The binder, an antibody Fv, covers the face of a bacterial cold-shock protein where aromatic side chains lie exposed on the strands, bordered by charged and polar loops. All structures and binding outcomes here are model predictions, not experimental results.

Target sequence: MPRGKVKWFNENKGFGFIEQENGEDVFVHYSVIEMEGFRTLPEGCEVEFESVSGEKGLQATKVIKL

Starting design: VH: QVQLQESGPGLVKPSETLSLTCTVSGGSISNRYIELGWIRQPPGKGLEWIGSIIALIHTYYNPSLKSRVTISVDTSKNQFSLKMNSMTAADTAVYYCAREDYSPGSSSSGGGGKNKFYWGQGTLVTVSS VL: QSALTQPPSVSGAPGQRVAISCTGSSANPRGRLEAHWYQQLPRTAPKLLIYGNSIRLSGVPDRFSGSQSGTSASLVITGLQPEDEADYFCQSDDVLKDLTVFGTGTKVTVL

Folding the sequences together gives this model.
Amino acid sequence: MPRGKVKWFNENKGFGFIEQENGEDVFVHYSVIEMEGFRTLPEGCEVEFESVSGEKGLQATKVIKL
Amino acid sequence: QVQLQESGPGLVKPSETLSLTCTVSGGSISNRYIELGWIRQPPGKGLEWIGSIIALIHTYYNPSLKSRVTISVDTSKNQFSLKMNSMTAADTAVYYCAREDYSPGSSSSGGGGKNKFYWGQGTLVTVSS
Amino acid sequence: QSALTQPPSVSGAPGQRVAISCTGSSANPRGRLEAHWYQQLPRTAPKLLIYGNSIRLSGVPDRFSGSQSGTSASLVITGLQPEDEADYFCQSDDVLKDLTVFGTGTKVTVL
């Protein structure tokens, strides 16, 4: 799976973005974060992810905090 | 300066569909760090959130309205819209469009960095025979 | 559909302190209310004053402050001025229910 760093994530709104080294930012909705408990991502943390490309940009379908 | 302006009919007949458009000037809505939303306020009453779209992708609706509401975005016209079916007298309200720009770089729970917030001036929609 | 509860009205003389509570059954996943505060002057759109419980927006006087404890939040106005007479609404989100919820509103009267 591709890797990136969390650019930011707003836990009260349940969304944020993953930064890729040489790619577009990837939209993350909290529902695709694989973890137990409250699903959130610290800014700057490393993740692996799967994404789809849509008319409105990249959207994550699965995110794993490393 | 970003400005929002609601437009649409001021009078709607019962059972008909309301269509409102919010035109954004002074800034693009193609930025994905954005939430676009609709809120209404019946005369003399409080604010009711109708729905929002975040990052141009993910749409949330008030569950009490979800079955009859659609929010859409037209980035080529720098506009977003509200459609609400099956209008009744209880839907008479001032309708506001709103925008929140998210600021990267703030990490934790709570508001993040200095987000920017914009509201339109509102448009009264009356539902009457 | 939850609503955040606010007192219907509060009042104070110029220079006094008033506080507006915002209490809800909307659960933040961490058990803490994150409240945003709006001022609405007569016949105008709401204006955001405080974001994220305590972050004052640019141009908002220092006499406005916000705080939070548990499922309750508070907006405090110190040094009350005649121009502060308005309606005040809190707003919060419930991310697990995909909801945005406004408070019932508080009318502030300056005596």

Numbering runs sequentially along each chain rather than following an antibody scheme. Binder residues are marked heavy or light; all others belong to the target.

## Variant 1

Q: What does heavy L56K/G111S do to the starting design?

A: Predicted binding is about unchanged, so neither mutation is kept. Heavy Leu56 in CDR-H2 packs against the target's Lys56, which the new lysine only grazes, suggesting a dispensable contact. Heavy position 111 in CDR-H3 has no steady contact either way.

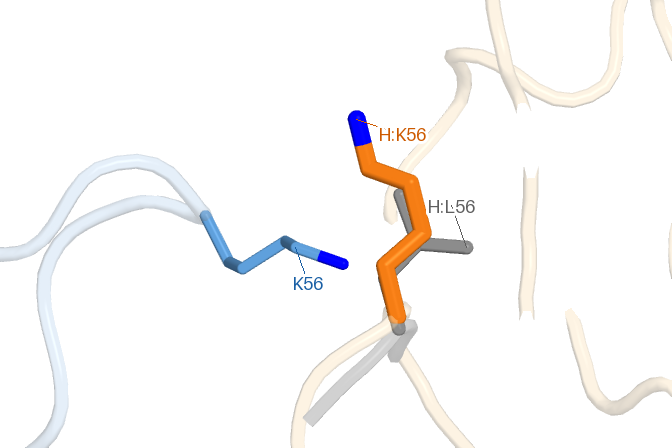
Heavy L56K beside target Lys56, with the old side chain gray, the new one orange and the target blue. Only one of the repeated predictions is pictured each time, with dashes for its possible hydrogen bonds; the text follows the consensus of the predictions, so the two can differ.

## Variant 2

Q: How does heavy I57P/G105D compare with the starting design?

A: It is expected to be a weaker binder. Heavy Ile57 rests on Phe27, Lys56 and Gln59, while proline merely brushes Gln59. Heavy position 105 stays peripheral. Hydrogen bonds from heavy Tyr33 to Lys7 and heavy His58 to His29 also vanish. Proline may strip packing and distort CDR-H2, although it is not tested alone.

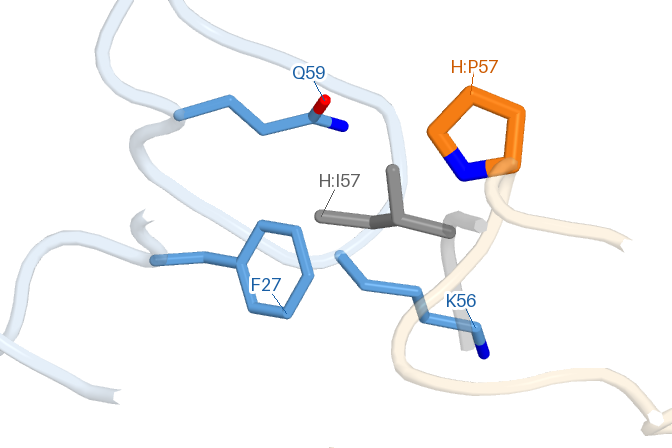
Heavy I57P with target Phe27, Lys56 and Gln59.

## Variant 3

Q: What follows from heavy Y33L/E35A in CDR-H1?

A: The pair is predicted to impair binding. Leucine retains heavy Tyr33's packing on Trp8 and Phe17 but has no hydroxyl to hydrogen-bond with Lys7 and Asp25. Alanine gives up heavy Glu35's salt bridge to Lys13, though heavy Glu100 forms one instead. The lost polar contacts probably matter, but the two mutations' shares are unknown.

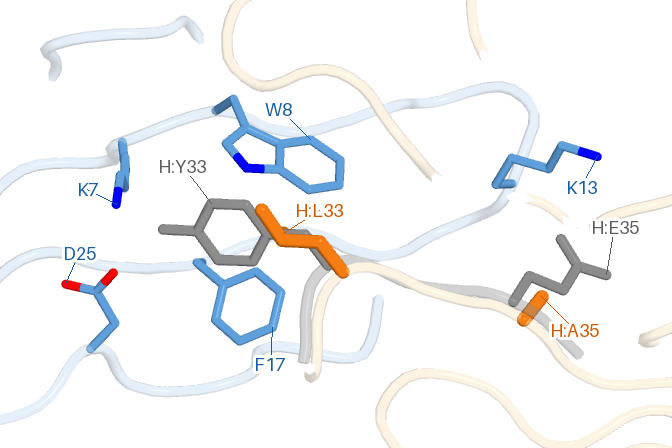
Heavy Y33L/E35A with target Lys7, Trp8, Lys13, Phe17 and Asp25.

## Variant 4

Q: How does heavy A55Y in CDR-H2 fare?

A: It scores far below the starting design. Tyrosine packs on Phe17 and Phe27 just as alanine does, but heavy Arg32 loses its contact with Gly57 and its hydrogen bond to the Leu58 backbone. New polar contacts with Lys13 and His29 do not compensate. The ring seems too large for this spot.

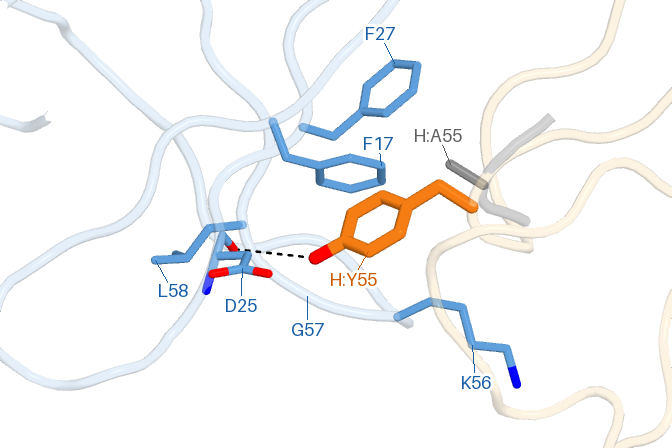
Heavy A55Y with target Phe17, Asp25, Phe27, Lys56, Gly57 and Leu58.

## Variant 5

Q: What happens with heavy G105S/light R30G?

A: The variant scores level with the starting design and is not kept. Light Arg30 in CDR-L1 packs on Glu11 and Phe38 and forms a salt bridge with Glu11; glycine does neither. Light Asn28 also loses its hydrogen bond to Asn12, and heavy Ser105 makes no steady contact. These edge contacts may be worth little, or a new salt bridge from heavy Glu100 to Lys13 may offset them.

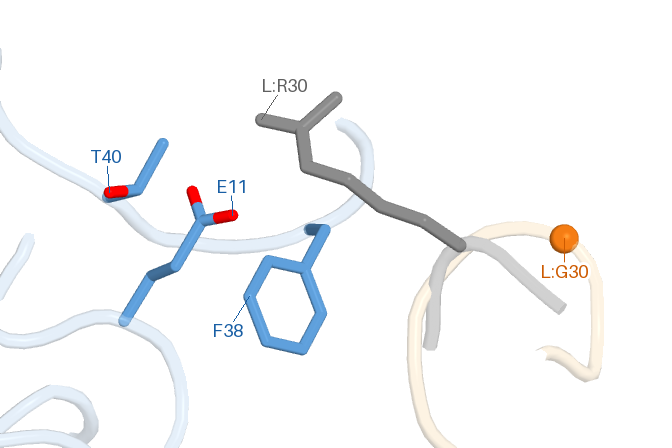
Light R30G with target Glu11, Phe38 and Thr40.

## Variant 6

Q: What is the effect of light L96I in CDR-L3?

A: Predicted binding stays much the same, and leucine remains. Both isomers only skim Tyr30, so moving the side chain's branch point probably changes little.

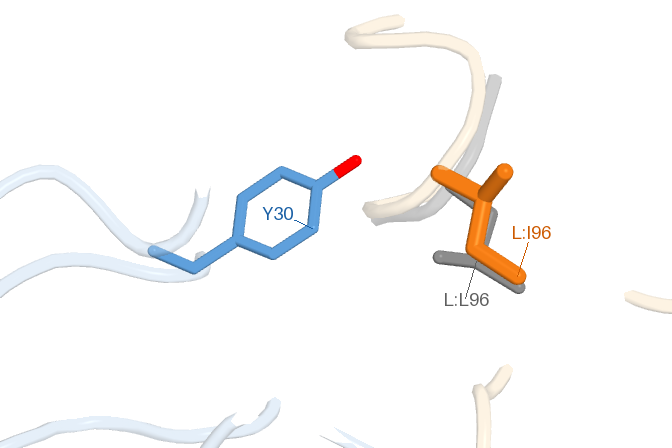
Light L96I beside target Tyr30.

## Variant 7

Q: Where does heavy I54Y/S106R stand?

A: It scores below the starting design. Heavy Ile54 in CDR-H2 packs on Phe15 and Phe27; tyrosine keeps both and reaches Lys13. Heavy Arg106 in CDR-H3 adds a backbone-mediated hydrogen bond with Glu43, which serine hardly meets. These gains do not explain the decline, though a bulky, polar ring may fit the phenylalanines less well.

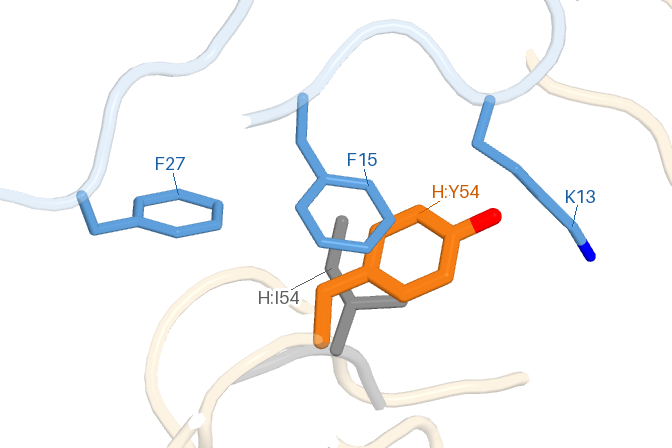
Heavy I54Y with target Lys13, Phe15 and Phe27.

## Variant 8

Q: What about heavy R32W/I54Y?

A: This is expected to be a much weaker binder than the starting design. Heavy Arg32 in CDR-H1 hydrogen-bonds to the backbone of Asp25, Lys56 and Leu58. Tryptophan packs on Phe17, Phe27, Lys56 and Gly57 but makes none of those bonds, and heavy Tyr54 no longer reaches Phe27. The steeper drop than in variant 7 suggests that arginine's several hydrogen-bond donors are hard to replace.

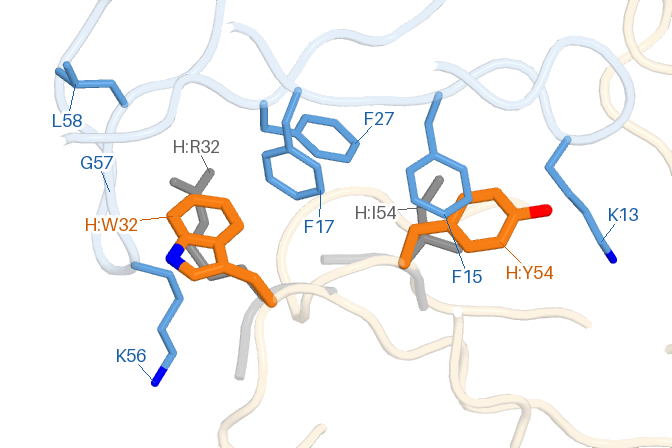
Heavy R32W/I54Y with target Lys13, Phe15, Phe17, Phe27, Lys56, Gly57 and Leu58.

## Variant 9

Q: What does heavy I54L/Y102F do?

A: It is predicted to improve binding and becomes the best design so far. Leucine preserves the packing on Phe15 and Phe27. In CDR-H3, heavy Phe102 keeps tyrosine's contacts with Trp8, Lys13 and Phe15 and adds Asn10, while heavy Glu35 now packs on Lys13. Shedding the hydroxyl may let the ring settle more snugly, but either mutation could be responsible.

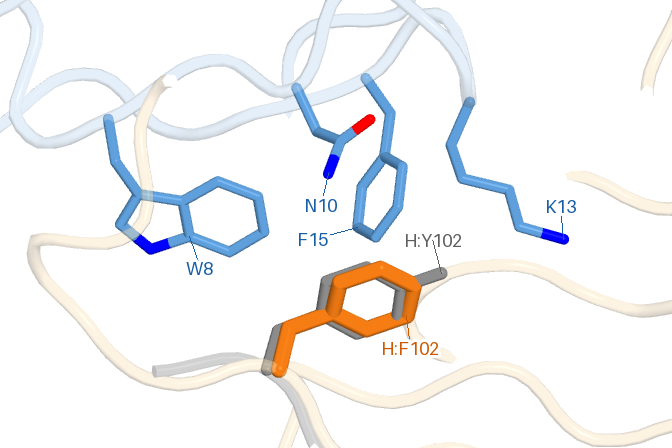
Heavy Y102F with target Trp8, Asn10, Lys13 and Phe15.

## Variant 10

Q: How does heavy Y60K in CDR-H2 compare with variant 9?

A: It scores above variant 9 and is carried forward. Heavy Tyr60, initially hydrogen-bonded to His29, only grazes Lys13 in variant 9, and lysine has no steady contact. Light Asp98 gains a hydrogen bond to His29, while heavy Glu35 stops packing on Lys13. The benefit appears indirect, perhaps because removing the ring gives light Asp98 room.

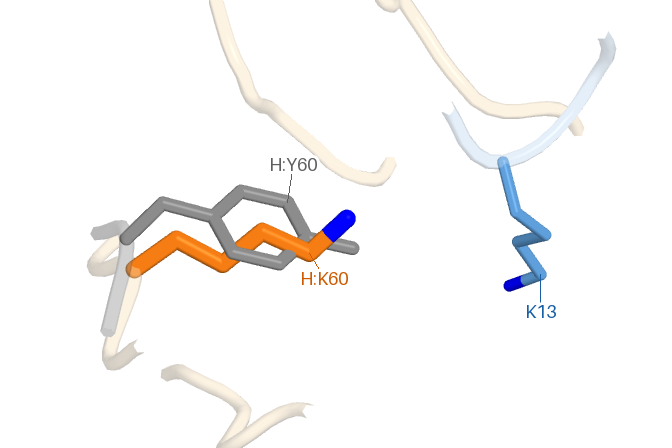
Heavy Y60K near target Lys13.

## Variant 11

Q: What comes of adding heavy A55D/light V95F?

A: The pair is predicted to impair binding severely. In CDR-L3, light Phe95 trades valine's contacts with Asn12 and Lys13 for Phe38 and Arg39, and gains a backbone hydrogen bond with Tyr30. Heavy Asp55 puts a charge against Phe17 and Phe27, and heavy Arg32 lets go of Gly57 and Leu58, as in variant 4. That echo points to the aspartate without isolating it.

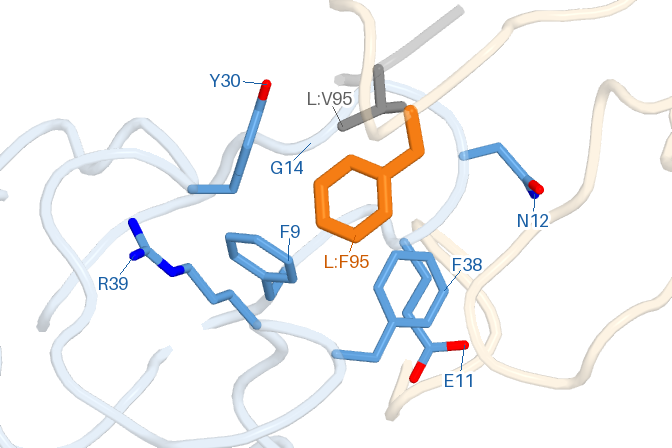
Light V95F with target Phe9, Glu11, Asn12, Gly14, Tyr30, Phe38 and Arg39.

## Variant 12

Q: How does heavy S109R/light N28S fare?

A: It scores about even with the best design so far and is set aside. Heavy position 109 in CDR-H3 stays at the fringe of Glu11 and Asn12, forming no salt bridge. Light Ser28 loses asparagine's hydrogen bond to Asn12, while light Pro29 gains packing on Glu11. Again this edge looks tolerant.

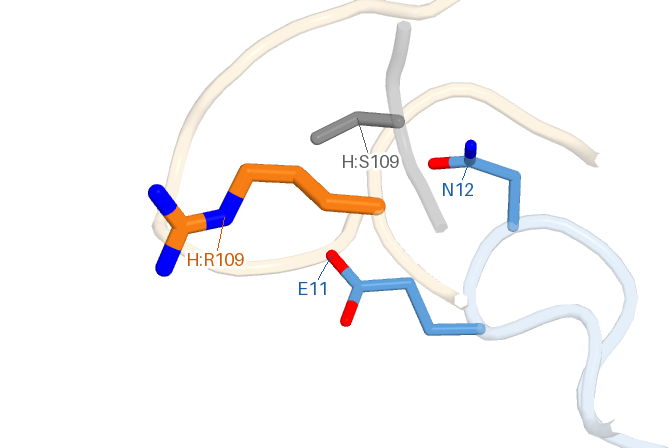
Heavy S109R near target Glu11 and Asn12.

## Variant 13

Q: What results from heavy L54G/A55F?

A: The variant is expected to be a far weaker binder than the best design so far. Glycine abandons heavy Leu54's packing on Phe15 and Phe27, and heavy Phe55 meets Lys56 instead of Phe17 and Phe27. Heavy Leu56 and heavy Ile57 pick up contacts with Phe27 and Phe15, respectively. CDR-H2 apparently shifts into a poorer fit.

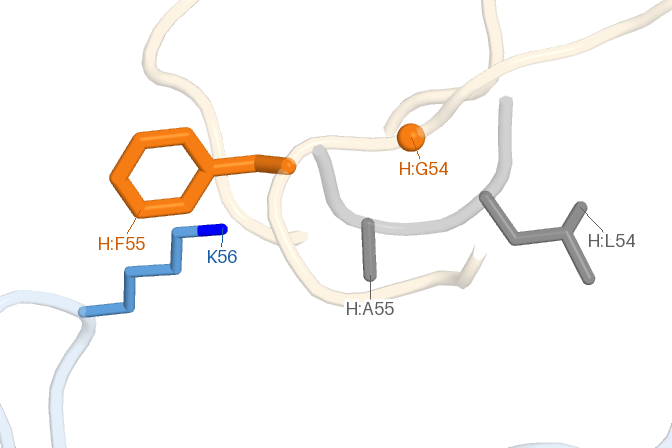
Heavy L54G/A55F near target Lys56, with the old binder laid onto the new pose.

## Variant 14

Q: How does heavy A55L/S109K compare?

A: It scores far below the best design so far. Leucine adds Phe15 to alanine's contacts, but heavy Arg32 again loses Gly57 and Leu58, and heavy Tyr33 stops packing on Lys7. Heavy Lys109 has no steady contact, so crowding at heavy position 55 is the likelier cause, even with a nonpolar side chain.

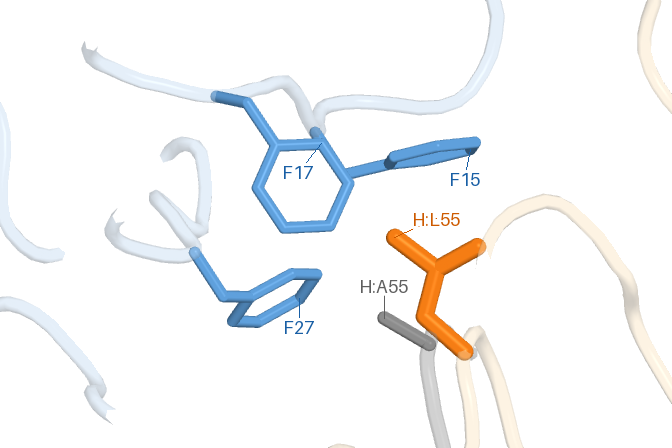
Heavy A55L with target Phe15, Phe17 and Phe27.

## Variant 15

Q: What does heavy G112A in CDR-H3 do?

A: Predicted binding is essentially unchanged, and glycine stays. Neither residue touches the target steadily, so the added methyl group has little to act on.

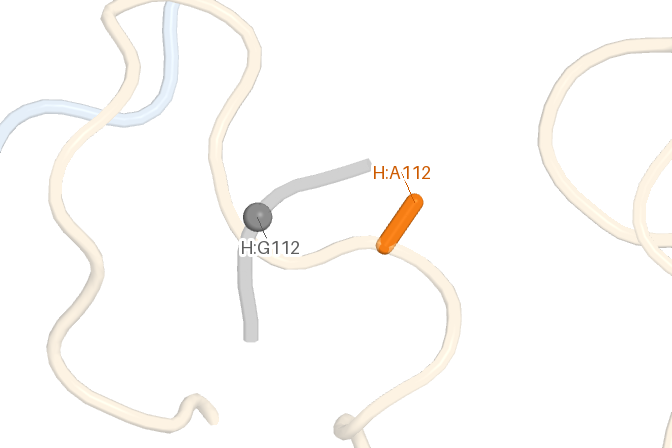
Heavy G112A, with the old binder laid onto the new pose and no target residue close enough to draw.

## Variant 16

Q: What is the effect of heavy A55G?

A: It scores on a par with the best design so far and is not adopted. Glycine only brushes Phe15, Phe17 and Phe27. Heavy Ile57 takes over the Gly57 contact from heavy Arg32, which keeps its backbone hydrogen bonds. Alanine's packing thus seems expendable.

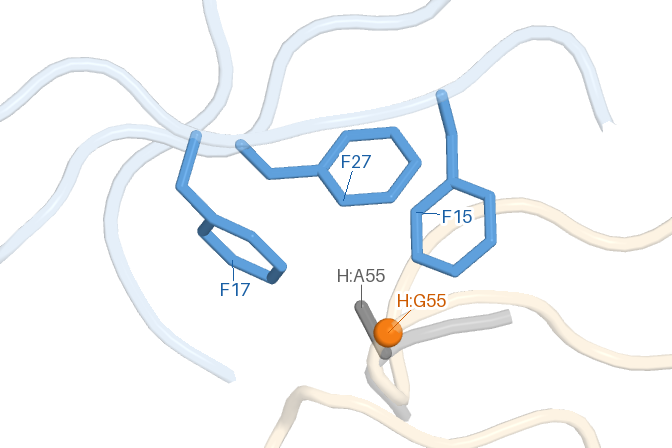
Heavy A55G with target Phe15, Phe17 and Phe27.

## Variant 17

Q: What happens with heavy A55G/light D98E?

A: This is expected to be a stronger binder than the best design so far, and both mutations are kept. Heavy Gly55 again just skims the phenylalanines, and light Glu98 in CDR-L3 retains aspartate's hydrogen bond to His29. Heavy Glu35 gains packing on Lys13, heavy Pro104 meets Lys7, and light Leu96 forms a backbone hydrogen bond with Tyr30, although light Val95 leaves Lys13 and Gly14. Since heavy A55G alone is neutral, light D98E appears to supply the gain, at least alongside glycine. Its longer side chain may reach His29 with less strain.

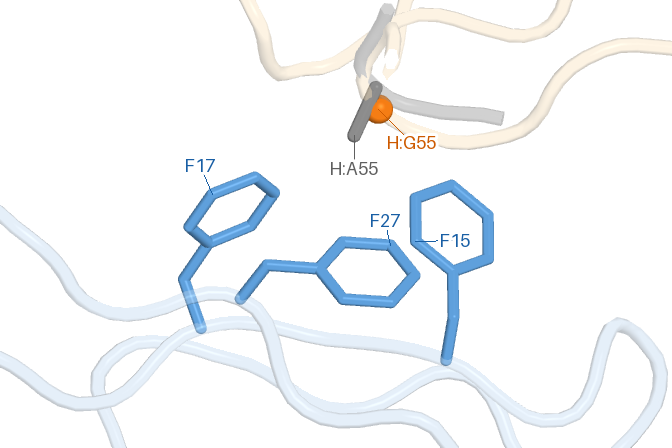
Heavy A55G in the double mutant, with target Phe15, Phe17 and Phe27.

## The final design

Variant 17 is the best overall, carrying heavy I54L/A55G/Y60K/Y102F and light D98E. It is expected to be a much stronger binder than the starting design, and its interface is modelled with confidence.

Final sequence: VH: QVQLQESGPGLVKPSETLSLTCTVSGGSISNRYIELGWIRQPPGKGLEWIGSILGLIHTKYNPSLKSRVTISVDTSKNQFSLKMNSMTAADTAVYYCAREDFSPGSSSSGGGGKNKFYWGQGTLVTVSS VL: QSALTQPPSVSGAPGQRVAISCTGSSANPRGRLEAHWYQQLPRTAPKLLIYGNSIRLSGVPDRFSGSQSGTSASLVITGLQPEDEADYFCQSDDVLKELTVFGTGTKVTVL

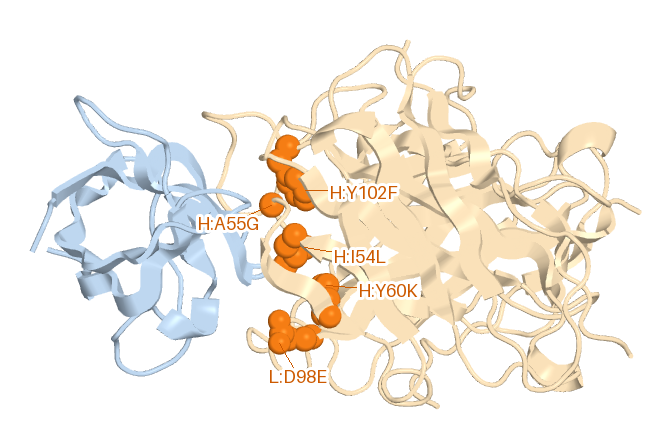
The whole final complex, with the target pale blue, the binder pale orange and the side chains that differ from the start as orange spheres.

## What this target wants

The predictions favor well-fitted nonpolar side chains over Trp8, Phe15, Phe17 and Phe27: leucine or isoleucine at heavy 54, isoleucine at heavy 57 and phenylalanine at heavy 102. Heavy 55 does best as glycine or alanine.

Around this patch, they favor heavy Arg32 bonding to the target's backbone, heavy Tyr33 reaching Lys7 and Asp25, and acidic partners for Lys13 at heavy 35, heavy 100 and light 93. His29 pairs with heavy His58 and light Glu98, and lysine is preferred to tyrosine at heavy 60. The tested positions in CDR-L1 and the glycine- and serine-rich stretch of CDR-H3 look mostly tolerant.

The changes to avoid are, above all, anything larger than alanine at heavy 55 and, judging from paired mutations, tyrosine or glycine at heavy 54, proline at heavy 57, and replacements that strip the polar contacts of CDR-H1.